User: The target is a response regulator from Bacillaceae, with this sequence: MKRILIIDDEPSICASLEFALEDEYEVESTTDPDQGVQLIKESHYHLCLLDLKIGNRDGLDVLQEIKQEKPGMIVIMITPTARLNRQ

The starting nanobody is: QVQLQESGGGVVGPGGSLRLACAFSGRTDIIDVAAWFRQTPGEERDFVAAIKVRTGSTSYGDFVEGRFTITRDNAKNTVNLQMNFLKPEDTADYYCAAIVLEFPTGELNYWGQGTQVTVSS

Here is the predicted structure of the unmutated complex.
């Protein structure tokens, strides 16, 4: 089964996405963006769902780190309340 | 695109009931999960409830404690949240959301504008 990583500092968003994805994907989530980048370095994921704003870190900076580690990684940005931020 | 519009918010006394509705429009055929969240000023959003559109499976936040029920009306393209035994702690803006899993074709999440629920003595 394909693996998805969710990086979002809101546990409630992680829970809703895990519920949505669980039938088709093996889902892992973290609220810590540094742990998220480390997981991507050490493991294979089909896809990463990345929050635009993650606590102290800008999600776009986290995206840049991910792309430096794995340039071919598919990353989809998510936002908690706005439809303005797209990948 | 998917558009969402909440309704049904209002003011109610403790122990009262409210029924929220979320109306979907646009590409409603692509929606995989409909959900409700809530937020009070200065706090993170809480997950309230979600329903899988195709199967009807549901999930609830722990604080719900059996008091709320999420249901879907396919004919009206709406998802409803029946809220019973309301407490002052349930006071919040309530948001509906749609989750679309058709990667990578668009936005993953779509959000409504919110409807205020106030539970006051």
């Amino acid at each position: 089964m394909k693996r998805i990583l969710i990086i979002d500092d809101e546990p409630s968003i992680c829970a809703s996405l895990e519920f949505a994805l669980e039938d088709e994907y093996e889902v892992e989530s973290t609220t810590d963006p540094d742990q998220g980048v480390q997981l991507i370095k050490e493991s294979h994921y089909h896809l990463c769902l990345l929050d635009l704003k993650i606590g102290n870190r800008d999600g776009l900076d986290v995206l840049q780190e991910i792309k430096q580690e794995k340039p071919g990684m598919i990353v989809i940005m998510i936002t908690p309340t706005a439809r303005l931020n797209r990948q | 695109q998917v558009q969402l519009q909440e309704s049904g918010g209002g003011v109610v006394g403790p122990g009262g009931s409210l029924r929220l509705a979320c109306a979907f429009s646009g590409r409603t055929d692509i929606i995989d999960v409909a959900a409700w969240f809530r937020q009070t000023p200065g706090e993170e959003r809480d997950f309230v409830a979600a329903i899988k559109v195709r199967t009807g499976s549901t999930s609830y936040g722990d604080f719900v404690e059996g008091r709320f029920t999420i249901t879907r009306d396919n004919a009206k393209n709406t998802v409803n949240l029946q809220m019973n035994f309301l407490k002052p702690e349930d006071t919040a803006d309530y948001y509906c959301a749609a989750i679309v899993l058709e990667f990578p074709t668009g936005e993953l999440n779509y959000w409504g504008q919110g409807t205020q629920v106030t539970v006051s003595s």

Where do they meet?

Reply: Mainly along a target helix. Binder F37 and F47 rest on target S12 and S16, binder W111 touches target I13, and binder R45 forms a salt bridge with target E10. Further along, binder V33, A50, K52 and S59 surround target F19, with K52 also pairing with target E22 and D23. In CDR3, binder I99, L101, F103 and L108 cover a hydrophobic patch that includes target L17, A20, L21, L47, L49 and I76. All structures and shifts in binding here are computed predictions, not measurements.

User: With that nanobody as the baseline, what does T58S/L101F do?

Reply: It is predicted to weaken binding, so the baseline stays. Binder L101 lies against target A20 and L21, while binder T58 only grazes target F19. Phenylalanine may be too bulky beside the helix, but this design has no reliable pose to confirm that.

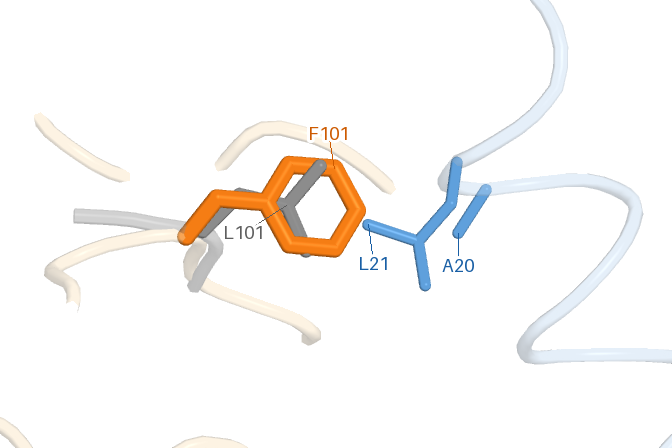
Binder L101F near target A20 and L21, with the old side chain gray, the new one orange and target residues blue. In every panel, a dashed line is a polar contact in that particular model; the description keeps to bonds found in a majority of the models.

User: What about K52W/S59V?

Reply: This pair is also predicted to weaken binding and is dropped. Both original residues touch target F19, and binder K52 pairs with target E22 and D23. Tryptophan cannot make those salt bridges, a plausible cost, although the new arrangement is uncertain.

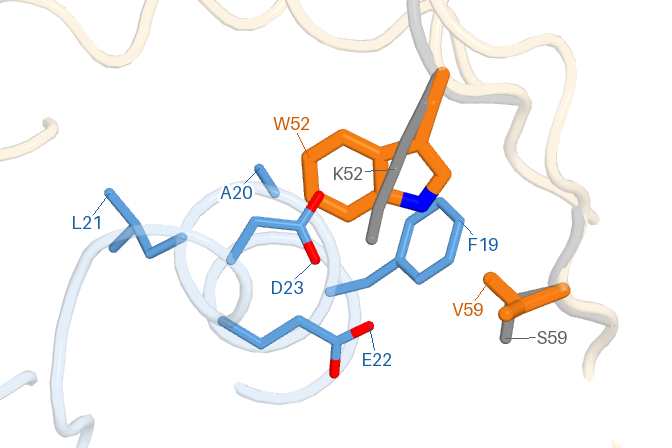
Binder K52W/S59V laid onto the earlier design's pose, near target F19, E22 and D23.

User: And V53I/E107Q?

Reply: It is predicted to strengthen binding and becomes the baseline. Binder position 53 has no lasting target contact with either side chain. At binder 107, glutamine removes a negative charge and touches target N85 in place of R86. That small shift does not clearly explain the gain.

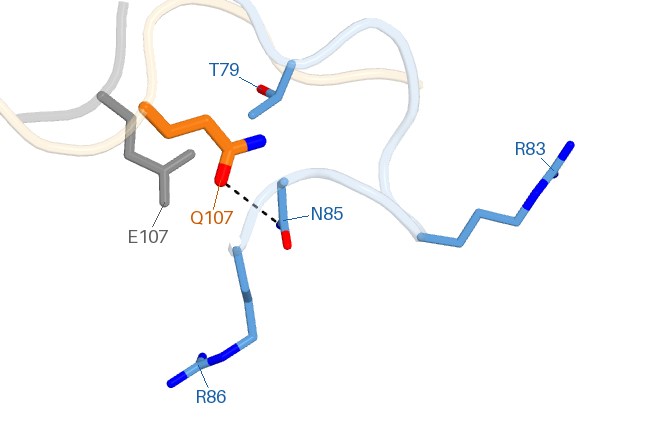
Binder E107Q with target T79, R83, N85 and R86.

User: How does S57T/F103Y/P104A fare?

Reply: It is predicted to weaken binding greatly and is set aside. In the baseline, binder F103 nestles against target L21, L47, L49 and I76, whereas tyrosine keeps only L47 and I76. Its hydroxyl may be unwelcome among these nonpolar side chains. Binder T57 also settles against target F19, and binder A104 loses proline's faint touch on target I76, so tyrosine cannot be singled out.

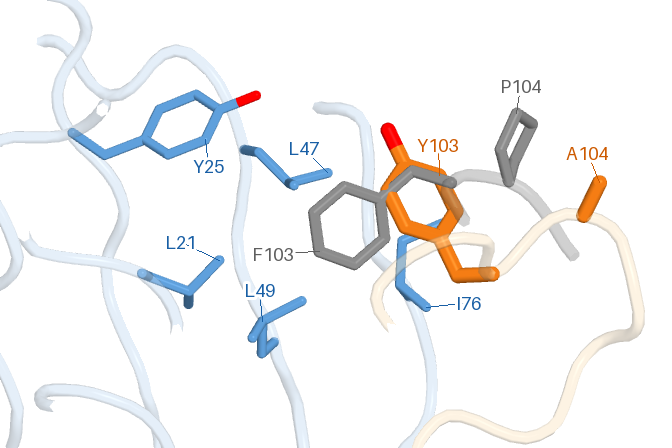
Binder F103Y/P104A with target L21, Y25, L47, L49 and I76.

User: What happens with S57G/N109F?

Reply: Binding is predicted to strengthen, and both changes are kept. Binder N109 hydrogen-bonds to target T79, including its backbone, while phenylalanine instead lies on target I13 and L17. Covering these hydrophobic residues may be worth more than hydrogen bonds that water could also supply. Binder position 57 skims target F19 before and after. Elsewhere, binder K52 gains packing against target E22, and binder I99 leaves target L17.

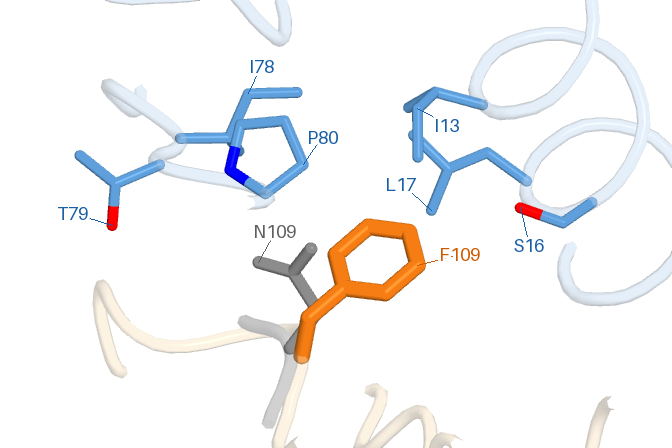
Binder N109F with target I13, S16, L17 and T79.

User: What does I30S/E102D/P104A do?

Reply: This design is predicted to strengthen binding and takes over as the baseline. The contacts do not show why. Binder positions 30 and 102 have no stable target partner before or after, and target I76 loses both its light touch from binder P104 and its contact with binder F103. The result does show that P104A can be tolerated, which casts more suspicion on its earlier companions, S57T and F103Y.

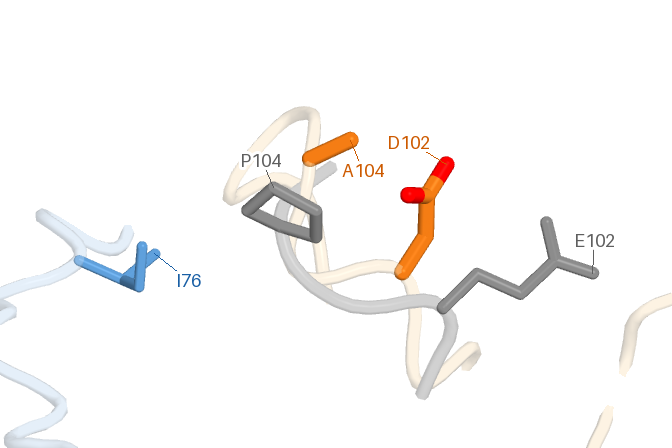
Binder E102D/P104A with target I76.

User: And A50N/K52L?

Reply: A large weakening of binding is predicted, so the baseline stands. Binder L52 still touches target F19 but gives up lysine's salt bridges to target E22 and D23. Binder N50 keeps alanine's contact with target F19 and adds packing and a hydrogen bond to target S16, while binder F37 and F47 lose that serine. The new bond probably cannot repay the lost charge pairing and framework packing.

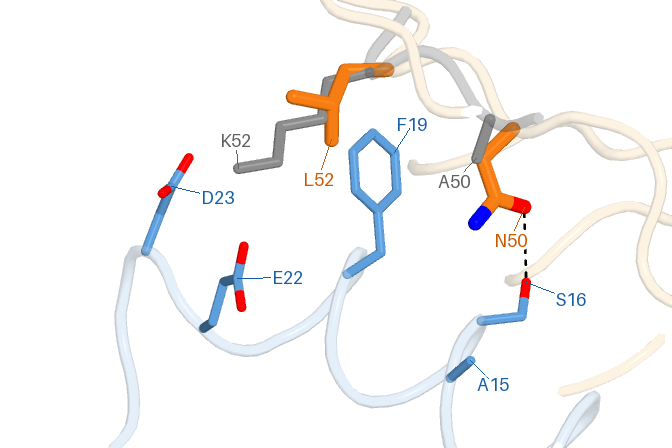
Binder A50N/K52L with target S16, F19, E22 and D23.

User: How about I51Y/S59R?

Reply: Predicted binding is essentially unchanged, and neither change is adopted. Binder position 51 only brushes target F19 either way. Binder R59 keeps serine's contact with F19 and adds a salt bridge to target E22. Meanwhile, binder K52 loses its packing against E22 and gains a hydrogen bond to the F19 backbone. A second positive residue may add little where lysine already serves the same glutamate.

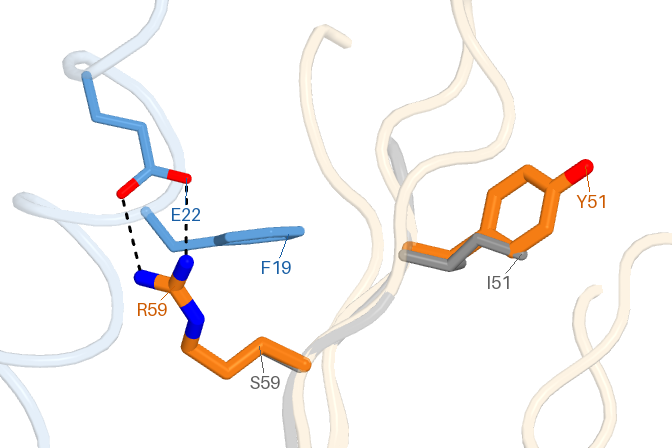
Binder I51Y/S59R with target F19 and E22.

User: What comes of V33F/S59R/L101I?

Reply: It is predicted to weaken binding and is not kept. Binder F33 meets target F19 and A20 as valine does, and binder R59 again pairs with target E22 as binder K52 loses packing there. Binder I101 holds target L21 but loses leucine's contact with A20, and binder I99 comes away from target S16 and A20. Since S59R also appears in a neutral design, the likelier cause is that the larger ring or the differently branched isoleucine spoils the fit along the helix.

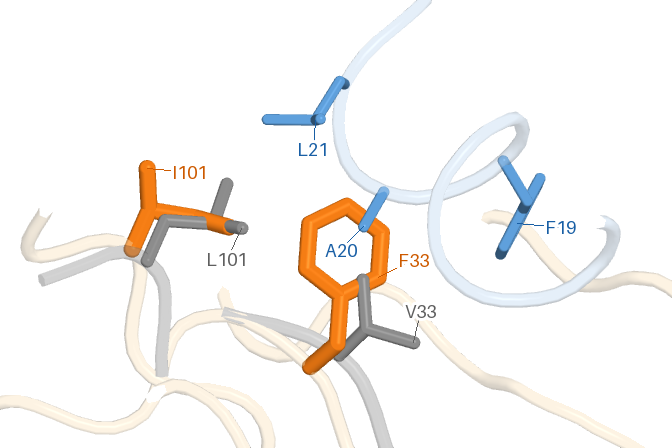
Binder V33F/L101I with target F19, A20 and L21.

User: What about F103A/G106R?

Reply: Binding is predicted to weaken, leaving the baseline in place. Binder F103 reaches target L21, L47 and L49, and alanine keeps none of these contacts. Binder G106 lightly skirts target I76 through T79, whereas arginine finds no stable partner. Uncovering the leucine patch is a likely cost, though the arginine could contribute.

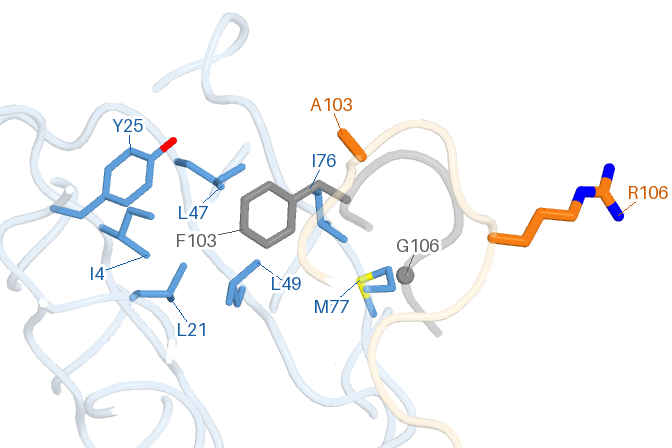
Binder F103A/G106R with target L21, L47, L49, I76 and M77.

User: And L101S/L108K?

Reply: These changes are predicted to weaken binding sharply and are discarded. Binder L101 covers target A20 and L21, and binder L108 rests on target I78, but neither replacement holds a contact. Binder F103 also loses target L47 and L49, although binder Q107 gains target L17. This suggests that the loop's hydrophobic residues work as a cluster, which polar substitutes can unsettle.

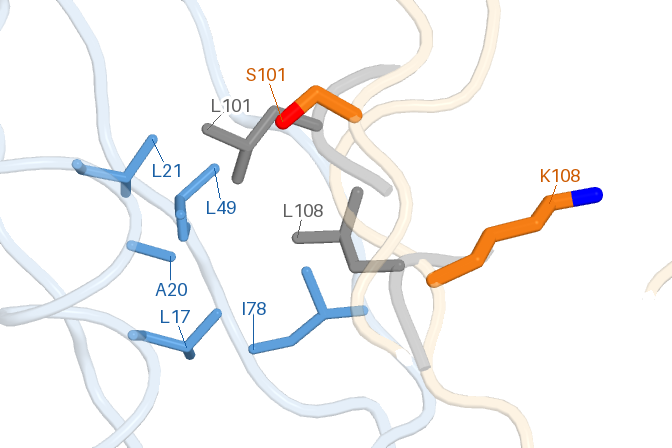
Binder L101S/L108K with target L17, A20, L21, L49 and I78.

User: What does R54E/V100I do?

Reply: It leaves predicted binding about level, so the baseline is retained. Neither binder position engages the target consistently, before or after. That probably explains why even a charge reversal makes so little difference.

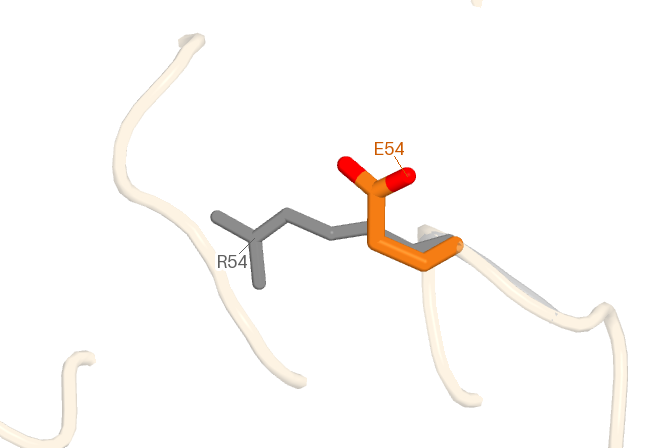
Binder R54E, with no target residue close enough to draw.

User: How does L108R/F109Y fare?

Reply: The pair is predicted to weaken binding and is left out. Binder R108 keeps leucine's contact with target I78. Binder Y109 keeps the ring's contacts with target I13 and L17, reaches target P80 and hydrogen-bonds to target S16. Elsewhere, binder F103 regains target I76, while binder K52 and I99 lose packing against target E22 and A20, respectively. Bringing a charge and a hydroxyl to a mostly nonpolar surface may cost more in lost hydration than the added contacts return.

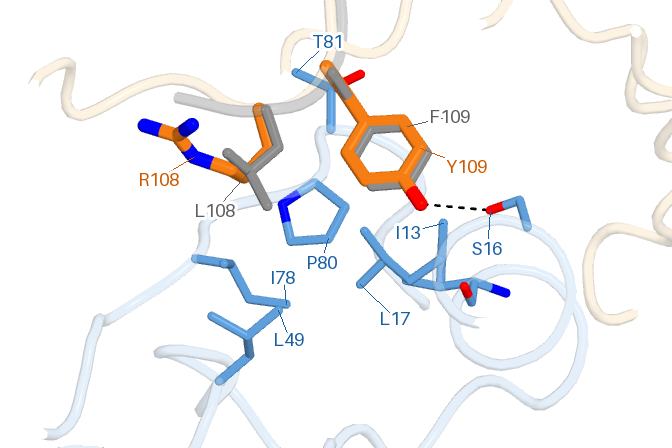
Binder L108R/F109Y with target I13, S16, L17, I78 and P80.

User: What about S30I/D102P/Q107N?

Reply: It is predicted to weaken binding, so the baseline holds. Binder positions 30 and 102 still have no regular target contact, and the shorter N107 loses glutamine's slight touch on target T79. Binder F103 gains target I76 and binder L108 gains target L17, while binder K52 loses packing against target E22. These mixed shifts offer no clear explanation, though proline might constrain CDR3 unfavorably.

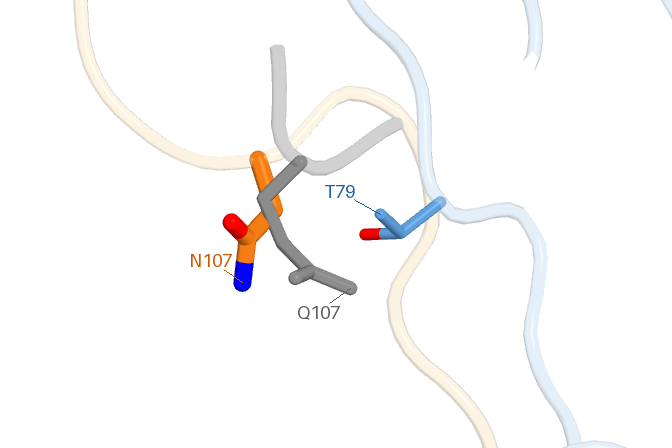
Binder Q107N with target T79.

User: And K52L/L108K?

Reply: Binding is predicted to weaken greatly, and neither change is carried forward. The design removes the lysine that pairs with target E22 and D23 and the leucine that covers target I78. It cannot be placed reliably on the target, but each change appears in another design with a large predicted loss. That pattern suggests charge belongs at binder 52 and a hydrophobic side chain at 108.

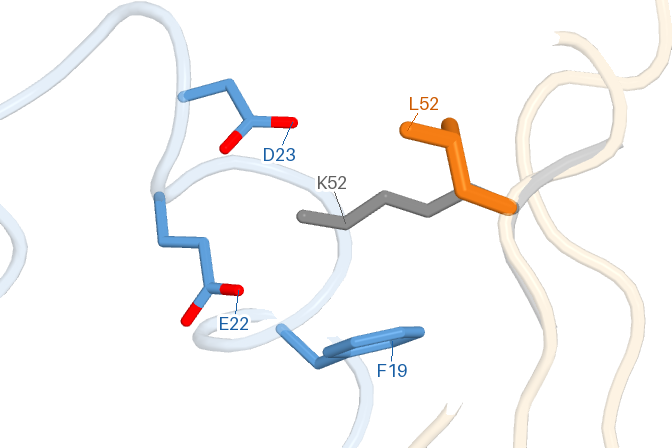
Binder K52L laid onto the earlier design's pose, near target F19, E22 and D23.

User: What happens with V33T/A50Y/L108N?

Reply: This design is predicted to weaken binding substantially and is dropped. In the baseline, binder V33 touches target F19 and A20, binder A50 touches target F19, and binder L108 touches target I78. No dependable structure shows where the replacements sit. Tyrosine may crowd the helix, while threonine and asparagine put polar groups at hydrophobic contacts.

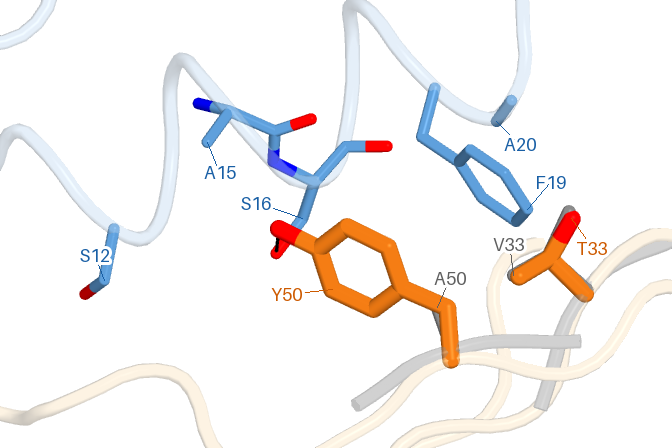
Binder V33T/A50Y with target S12, A15, S16, F19 and A20.

User: Which design is best overall?

Reply: The one carrying I30S/V53I/S57G/E102D/P104A/E107Q/N109F. Together these changes are predicted to strengthen binding greatly over the start, and the modelled interface is confident. Its sequence is: QVQLQESGGGVVGPGGSLRLACAFSGRTDSIDVAAWFRQTPGEERDFVAAIKIRTGGTSYGDFVEGRFTITRDNAKNTVNLQMNFLKPEDTADYYCAAIVLDFATGQLFYWGQGTQVTVSS

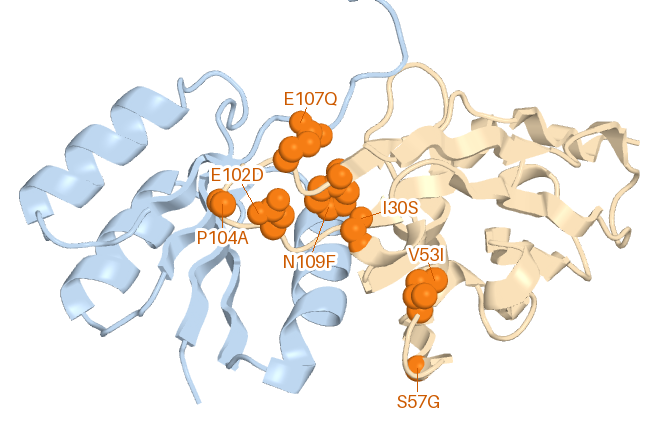
The whole final complex, with the target pale blue, the binder pale orange and side chains that differ from the start as orange spheres.

User: What does this target want from a binder?

Reply: The predictions favor a hydrophobic CDR3, with binder I99 on target S16 and A20, leucine at 101 on target A20 and L21, phenylalanine at 103 on target L21, L47 and L49, leucine at 108 on target I78, and phenylalanine at 109 on target I13 and L17. Around target F19, they favor compact binder V33 and A50, with lysine at 52 pairing with target E22 and D23. Binder framework residues F37, R45, F47 and W111 hold the start of the helix, and binder Y95 touches target L84, though no design tests these positions.

The predictions argue against losing the positive charge at binder 52, adding bulk at 33 or 50, reshaping 101, shrinking 103, or putting polar groups at 101, 103, 108 or 109. An extra hydrogen bond or salt bridge does not by itself ensure a predicted gain. Because every design combines changes, these preferences are inferences, best supported where they recur, at binder 52, 101, 103 and 108.